Ranked variants of a minibinder for a serine/threonine-protein phosphatase

The target was a serine/threonine-protein phosphatase: MKADSSSVSTSSTSSEKLEETRPSVLVRRIDDNNEVEEGGTTSSTQTTTSTSTTTTTSTTSTSDVSSAVINSGTRTADLDRQIETLMRCECLSEQEVKVLCAKAREILMQEGNVQRIDAPVTICGDVHGQFHDLMELFRVGGQVPETNYLFLGDFVDRGFYSVETFLLLLALKIRYPDRMMLIRGNHESRQITQVYGFYDECLRKYGSAVVWRCCTEVFDCLSLSAVINGRIFCVHGGLSPSIQTIDQIRTIDRKQEVPHDGNIFKLFFKKYF

The starting design was a 69-residue minibinder: GLGPNEIAVFVFGPSDDPDDVRMIHIRARIPPDDSDDDDDAAAVEIVEADPDYPADAERLADILRDVVS

A model of the two together, with the target as the first chain:
């Protein structure tokens, strides 16, 4: 379990077990054959050259079309304004959220289950709607697009600003797709968000479940893992013993809901920090 | 900024208090992948550890060292 608090004291004030769950950073070495190391047991190790070092070059383009009047698509100027609004911890309109989420899904669907990333990169564990901590992260670690980021999931639930936090990350992903990498945590699910705060936050801020539904459709499109420099495997949870190769992860049909029981599957086991 | 082949890892504390931000970080360097990497596999070098939370930073560093080795 990634120092993730999904099983952490269900309430930090509940006294029984507690230990605040620590961040769920799981970083595992990938051997030369693109296999995830499991402690050197029966898993065979193979060499896989990662030419996947590439991929992302920061690309910024100015909008060529003045479709702001139609408001049917996100343009660079609209997106920059939306980013500024979100950076002030203010919500976008419901219609803006629909458009932003549709564009985010379009981008995320082009990405595979396993993201390939090159250092330098800054990795962040659970965010859980902690907007002020996210702002401090950008202050200390650098602003996008000057810094490449990998967020390891759990963007929502528990904290008070899951809407602003998640939408800001999506807006930055749309604006700087090569600089902002996002993978799915166990909280990016319809079942868990109905229990741990995000659903209720959406209802309170927008008056309906429309924004929540838009966001959960984005969750289904998030990548599942990342590989840094072809050598370091990153996933939100730990590794199930039954997953021995990156190719197995590539075959998962990720466009679906994650199970409610926190039995996040073999893929989302966490390693405690 | 990060230098070449460096990664940083940040972990938020449990509270989102703008007046008392608690965040642990480390910075580490991943050596270049070359053909002669025999057993420098423990080659994540911790470049910077958070001075404000040294025990937490050391745990995070240990995780990175174990993963790379």
């Amino acid at each position: 379990m990634k120092a993730d608090s999904s099983s952490v004291s269900t309430s930090s004030t509940s006294s029984e077990k507690l230990e605040e769950t620590r961040p769920s950073v799981l970083v595992r070495r990938i051997d030369d054959n693109n296999e995830v190391e499991e402690g050197g047991t029966t898993s065979s190790t193979q060499t896989t050259t990662s030419t996947s070092t590439t991929t992302t070059t920061s690309t910024t383009s100015t909008s060529d079309v003045s479709s702001a009047v139609i408001n049917s698509g996100t343009r660079t100027a609209d997106l920059d304004r939306q980013i500024e609004t979100l950076m002030r911890c203010e919500c976008l309109s419901e219609q803006e959220v629909k458009v932003l989420c549709a564009k985010a899904r379009e981008i995320l669907m082009q990405e595979g289950n396993v993201q390939r990333i090159d250092a330098p990169v800054t990795i962040c564990g659970d965010v859980h709607g902690q907007f002020h901590d996210l702002m401090e992260l950008f202050r200390v670690g650098g602003q996008v697009p000057e810094t490449n980021y990998l967020f390891l999931g759990d963007f929502v639930d528990r904290g008070f600003y899951s809407v602003e936090t998640f939408l800001l990350l999506l807006a930055l992903k749309i604006r700087y797709p090569d600089r902002m990498m996002l993978i799915r945590g166990n909280h990016e699910s319809r079942q868990i968000t109905q229990v741990y705060g995000f659903y209720d936050e959406c209802l309170r801020k927008y008056g309906s479940a429309v924004v929540w539904r838009c966001c959960t459709e984005v969750f289904d499109c998030l990548s599942l893992s990342a590989v840094i420099n072809g050598r370091i495997f990153c996933v939100h949870g730990g590794l199930s013993p039954s997953i021995q190769t990156i190719d197995q992860i590539r075959t998962i049909d990720r466009k679906q809901e994650v199970p409610h029981d926190g039995n996040i599957f073999k893929l989302f086991f966490k390693k405690y920090f | 900024g990060l230098g070449p082949n460096e990664i940083a890892v940040f972990v938020f504390g449990p509270s989102d208090d703008p007046d008392d931000v608690r965040m642990i970080h480390i910075r580490a360097r991943i050596p270049p992948d070359d053909s002669d990497d025999d057993d420098d596999a423990a080659a994540v070098e911790i470049v910077e550890a958070d001075p404000d939370y040294p025990a937490d930073a050391e745990r995070l560093a240990d995780i990175l060292r174990d993963v790379v080795s």

Every structure and binding outcome here was computed rather than measured.

1. For V11A, P14D and I63T, the model predicted unaltered binding, so the starting design remained the reference, the best design so far. On the binder's first strand, A11 still reached target P23. D14 brought a like charge near target E20, and helix residue T63 only grazed target F273, but the combination carried no evident cost.

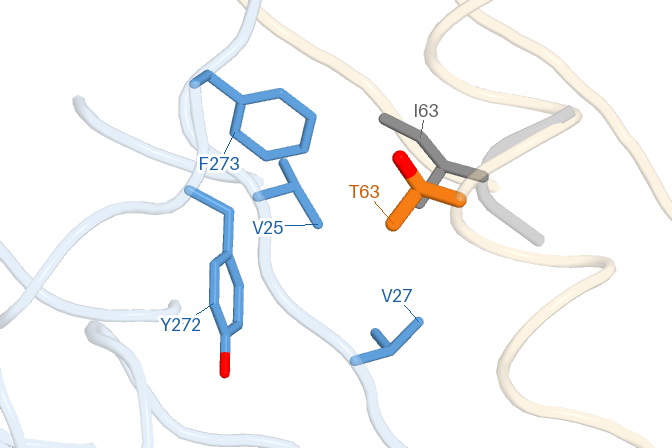
I63T, with the old side chain in gray, the new one in orange and target V25, V27, Y272 and F273 in blue. Here and below, any dashes link polar atoms that lie close in one sampled model; the text counts only contacts that most of the models share.

2. F12W, S15N and V67R versus the reference: equivalent in predicted binding. In a shifted pose, the larger W12 ring still met target C124 and L137, while N15 made no lasting contact. R67 gave up valine's hold on target V27, R28 and R29, perhaps offset by a new backbone hydrogen bond from binder A41 to target R29.

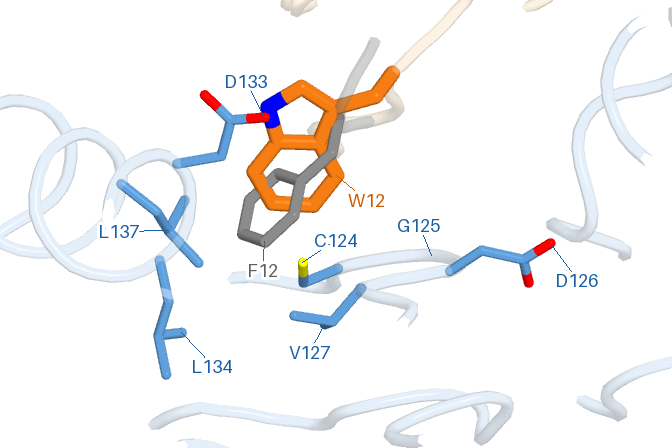
F12W among target C124, D126, D133 and L137.

3. The E6V, F10E and V11M mutant was modelled as a severely compromised binder. No reliable pose emerged. In the reference, binder F10 lay against target T122, L137, V140 and G141, a largely nonpolar patch where burying a carboxylate would probably be costly, though the other mutations may have contributed.

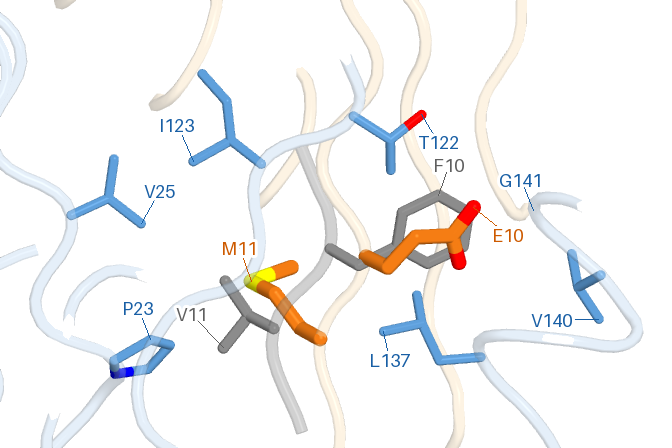
F10E and V11M laid onto the earlier pose, near target P23, T122, L137 and V140.

4. N5H, E6Y and V67D made predicted binding far weaker. The binder could not be placed with confidence. Its E6 and V67 had formed backbone hydrogen bonds with target V121 and R29, respectively. Since position 67 had tolerated arginine in mutant 2, losing valine alone seemed an insufficient explanation.

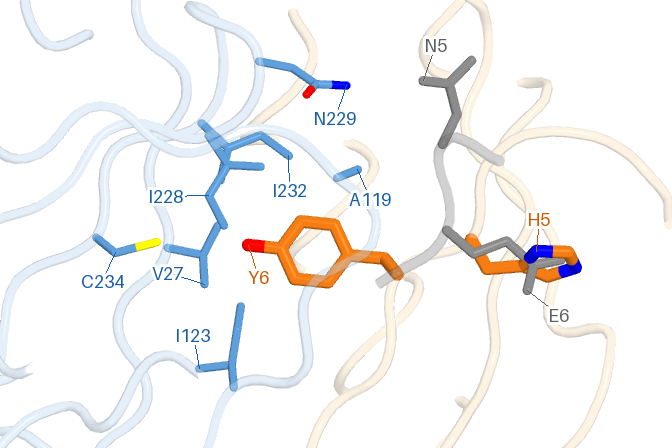
E6Y and N5H laid onto the earlier pose, near target A119, I228 and N229.

5. Consider F10L, V21L and P32L. Relative to the reference, predicted affinity was lowered. L10 kept the backbone hydrogen bonds to target I123 and G125 but no longer reached V140 or G141, suggesting that leucine underfilled the patch. The pose shifted, L21 moved from target E136 to D133, and position 32 remained peripheral.

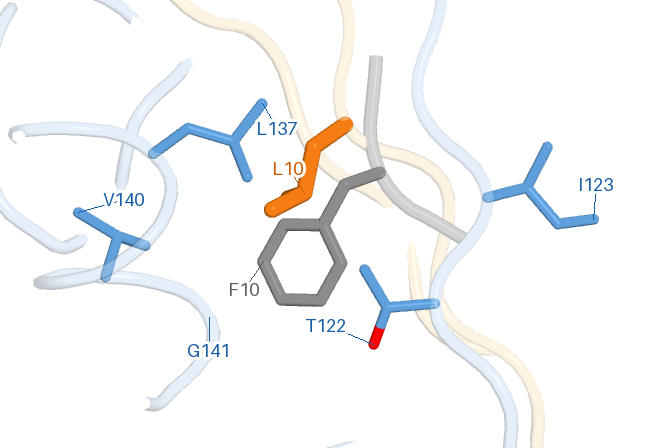
F10L beside target T122, L137, V140 and G141.

6. With F10Q, V21M and I30S in place, the binder was predicted to hold the target far more loosely. In a shifted pose, polar Q10 preserved the backbone pairing but lost target L137, V140 and G141. M21 left target E136, and S30 left target I232. Losing nonpolar contact in separate places plausibly added up.

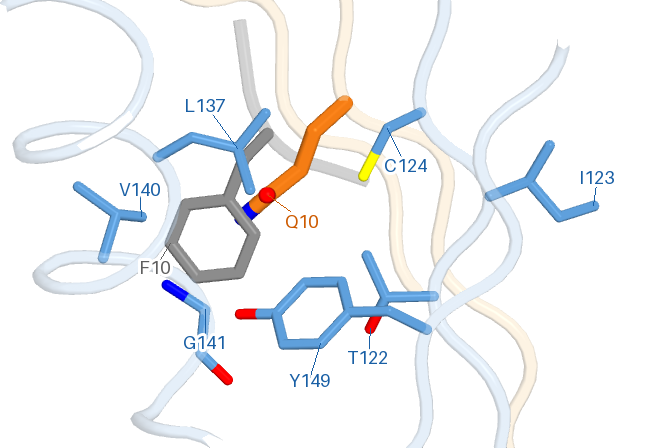
F10Q beside target T122, I123, L137 and V140.

7. For F12L, M23K and D33E, the model predicted improved binding, and this mutant became the reference. The contacts did not explain the gain. L12 retained target C124, V127 and D133 but covered less than phenylalanine had, and neither K23 nor E33 engaged the target consistently.

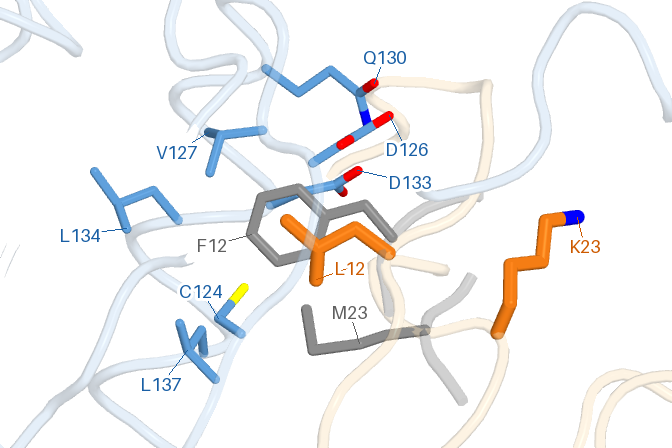
F12L and M23K near target C124, V127, D133 and L137.

8. F10S versus the new reference: weaker in predicted binding. Serine maintained the backbone bonds to target I123 and G125 and still touched L137, but lost T122, V140 and G141. Binder D16 also slipped from target F131 and H132. This lone mutation indicated that position 10 contributed through its side chain as well as its backbone.

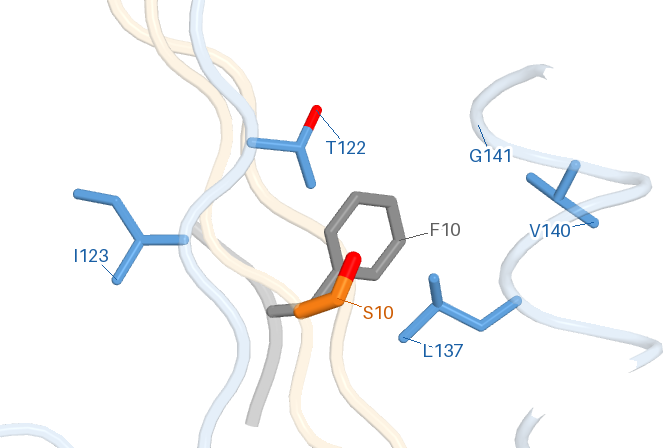
F10S beside target T122, L137, V140 and G141.

9. The A8V, D40A and I63V mutant behaved in the model as a compromised binder. V8 paired with target V121 and I123 just as alanine had, and positions 40 and 63 made little or no contact before or after. Binder D16 lost hydrogen bonds to target F131 and H132, but the mutated sites offered no clear cause.

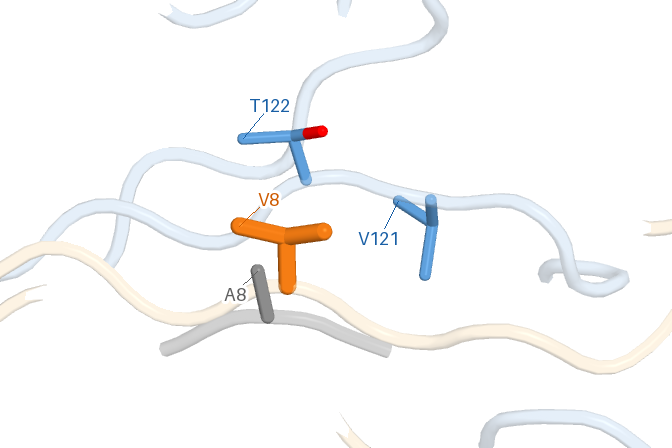
A8V against target V121 and T122.

10. E6I, F10I and L60M made computed binding far weaker. The binder took a different pose, with I10 pairing to target F233 and V235 instead of I123 and G125, I6 lying near target V227, and M60 meeting target V27. Branched isoleucine may have been a poor substitute for the flat ring, although its effect was not isolated.

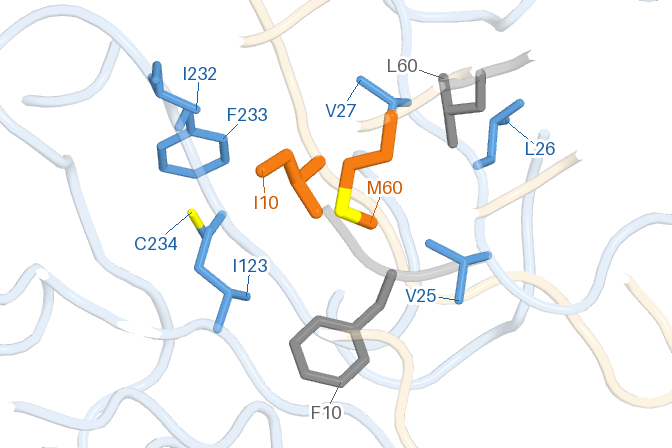
F10I and L60M near target V27, I232 and C234, with the old binder laid onto the new pose.

11. Consider I7E, A8S and L64M. Expected affinity fell far below that of the reference, and no dependable pose was found. Binder I7 had rested on target V121, and A8 on target T122. Charged or polar groups here may have discouraged strand pairing, since they must shed water to be buried.

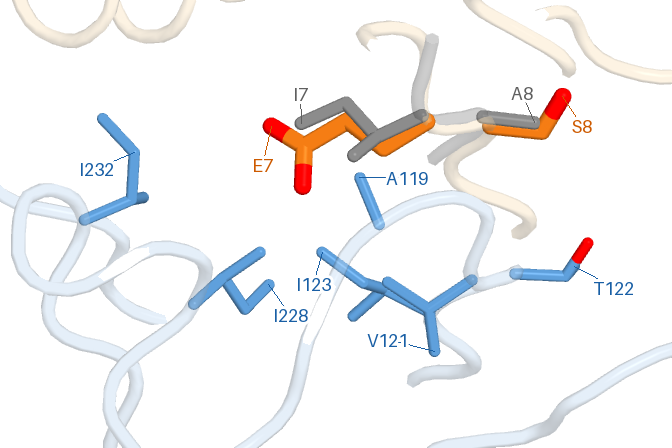
A8S and I7E near target V121, T122 and I123.

12. With L12F in place, the binder was predicted to grip the target more tightly, and it became the reference. The restored ring reached target E136 and L137, probably filling the space better than leucine, and binder K23 formed a salt bridge with target E136. This suggested that mutant 7 had improved despite F12L.

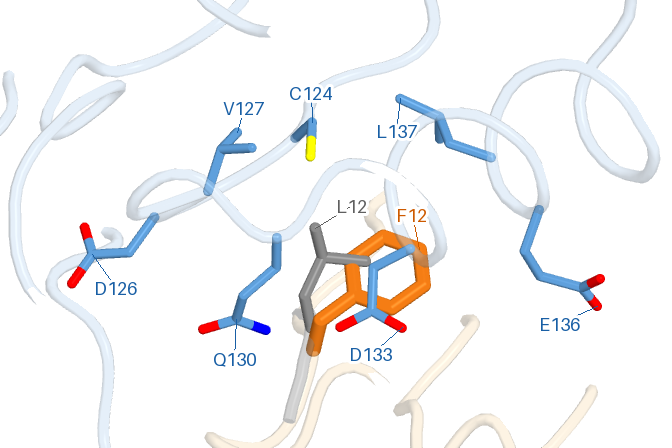
L12F among target C124, D133, E136 and L137.

13. For I7V, D56G and I63V, the model predicted impaired binding. V7 still met target V121, but in the binder's helix G56 lost target R22 and V63 lost target F273, and the pose shifted. Smaller side chains and glycine's tendency to loosen helices were both possible causes.

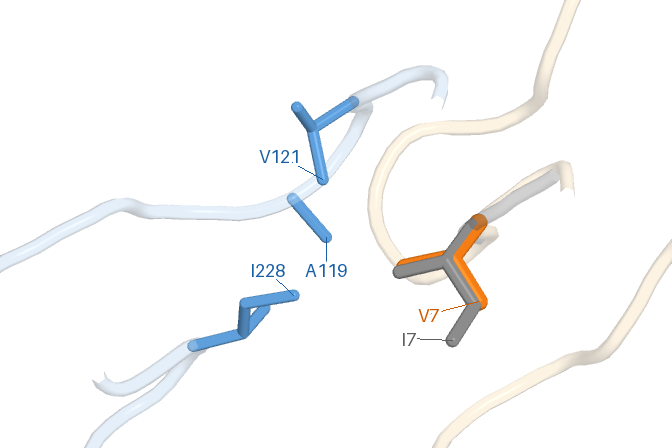
I7V near target A119, V121 and I228, with the old binder laid onto the new pose.

14. K23M, D38P and D50H versus the reference: stronger in predicted binding, so all three were carried forward. M23 gave up the salt bridge to target E136, and loop residues P38 and H50 had no stable target partner, leaving the gain unexplained by contacts. Reduced negative charge or a stiffer loop might have helped.

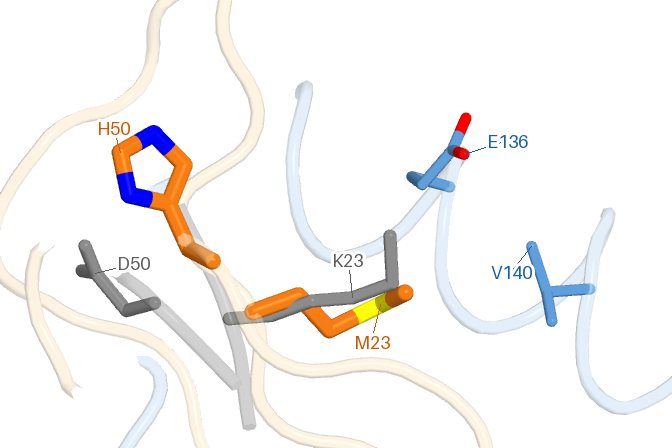
K23M and D50H, shown with target E136 and V140.

15. The D16A mutant was modelled as a binder equivalent to the reference, which was retained. Alanine lost the hydrogen bonds to the backbone of target F131, H132 and D133, but also removed a negative charge close to target D133. The two effects may have cancelled.

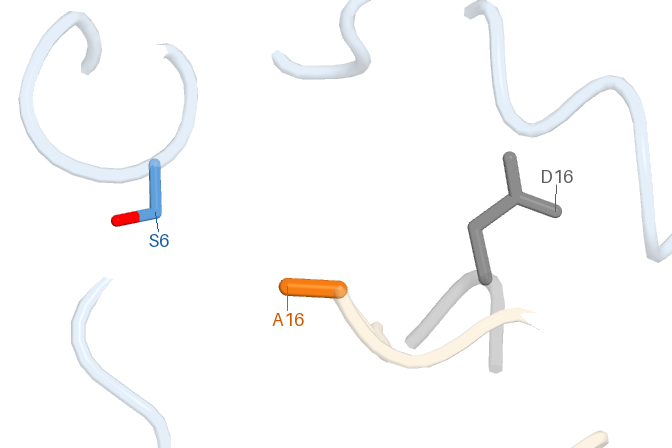
D16A with target S6, the old binder laid onto the new pose.

16. V11A, H25E and V68L made predicted binding far weaker. The model settled on no trustworthy pose. V11A had been tolerated in mutant 1, pointing toward the other mutations or the combination. Yet H25 had only brushed target V140, and V68 target R231 and I232, so contacts explained little.

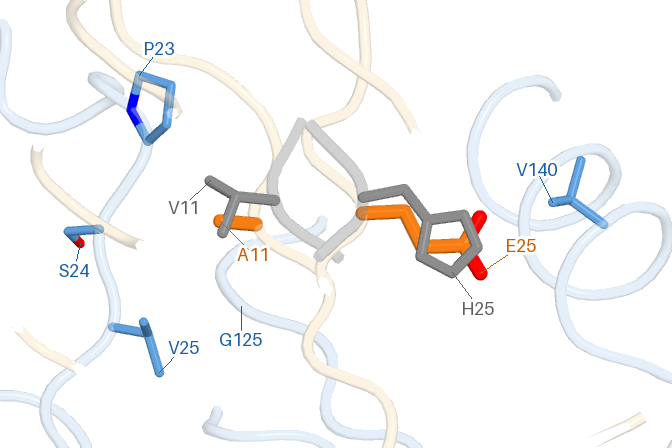
V11A and H25E laid onto the earlier pose, near target P23, V25 and V140.

17. Consider A8E, V11N and D16H. Against the reference, predicted affinity was greatly lowered, with no convincing pose. Since binder D16 had proved dispensable, likelier causes were glutamate crowding target T122 or polar asparagine facing target P23, though a poorly fitting histidine could not be excluded.

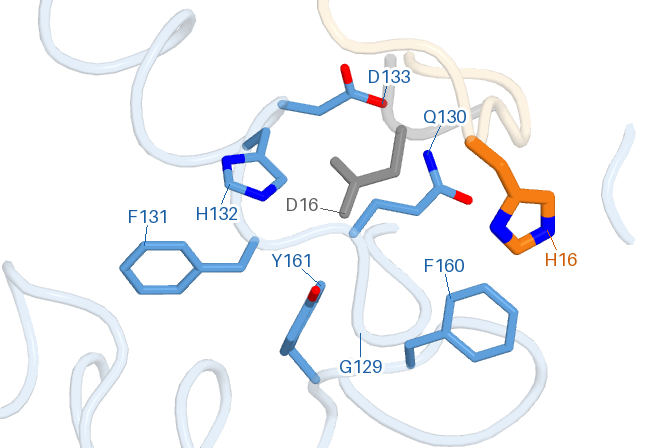
D16H laid onto the earlier pose, near target Q130, F131, H132 and D133.

The best design overall was mutant 14, predicted to bind far better than the start: GLGPNEIAVFVFGPSDDPDDVRMIHIRARIPPEDSDDPDDAAAVEIVEAHPDYPADAERLADILRDVVS

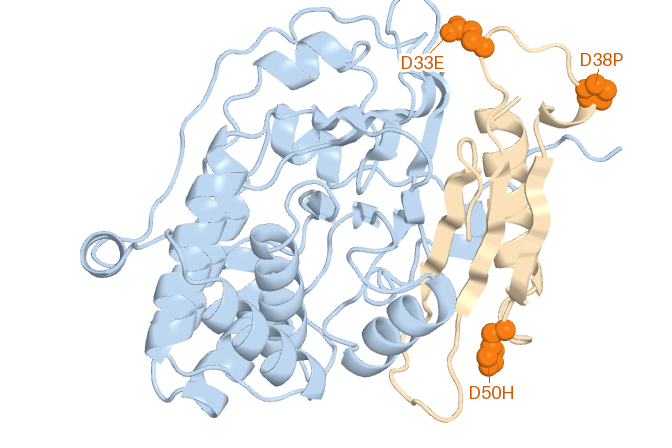
The final complex, with the target in pale blue, the binder in pale orange and side chains that differ from the start as orange spheres.

Because binder F12 and M23 were restored, only D33E, D38P and D50H separated this design from the start. All lay in loops without persistent target contact, so the predicted gain was presumably indirect.

The predictions favored a binder whose first strand paired, through A8 and F10, with the backbone of target V121, I123 and G125. Phenylalanine was preferred at binder position 10, where it covered target T122, L137, V140 and G141. Position 12 did best with an aromatic ring against target C124 and L137: phenylalanine beat leucine, and tryptophan was tolerated in combination. Around this core, binder I30, I63 and V67 supplied nonpolar contacts, although the last two could be replaced in some settings, as could D16. The predictions argued against shrinking F10 or making it polar and, on the less direct evidence of combined mutations, against replacing E6 or putting acidic side chains at binder positions 7, 8 and 10.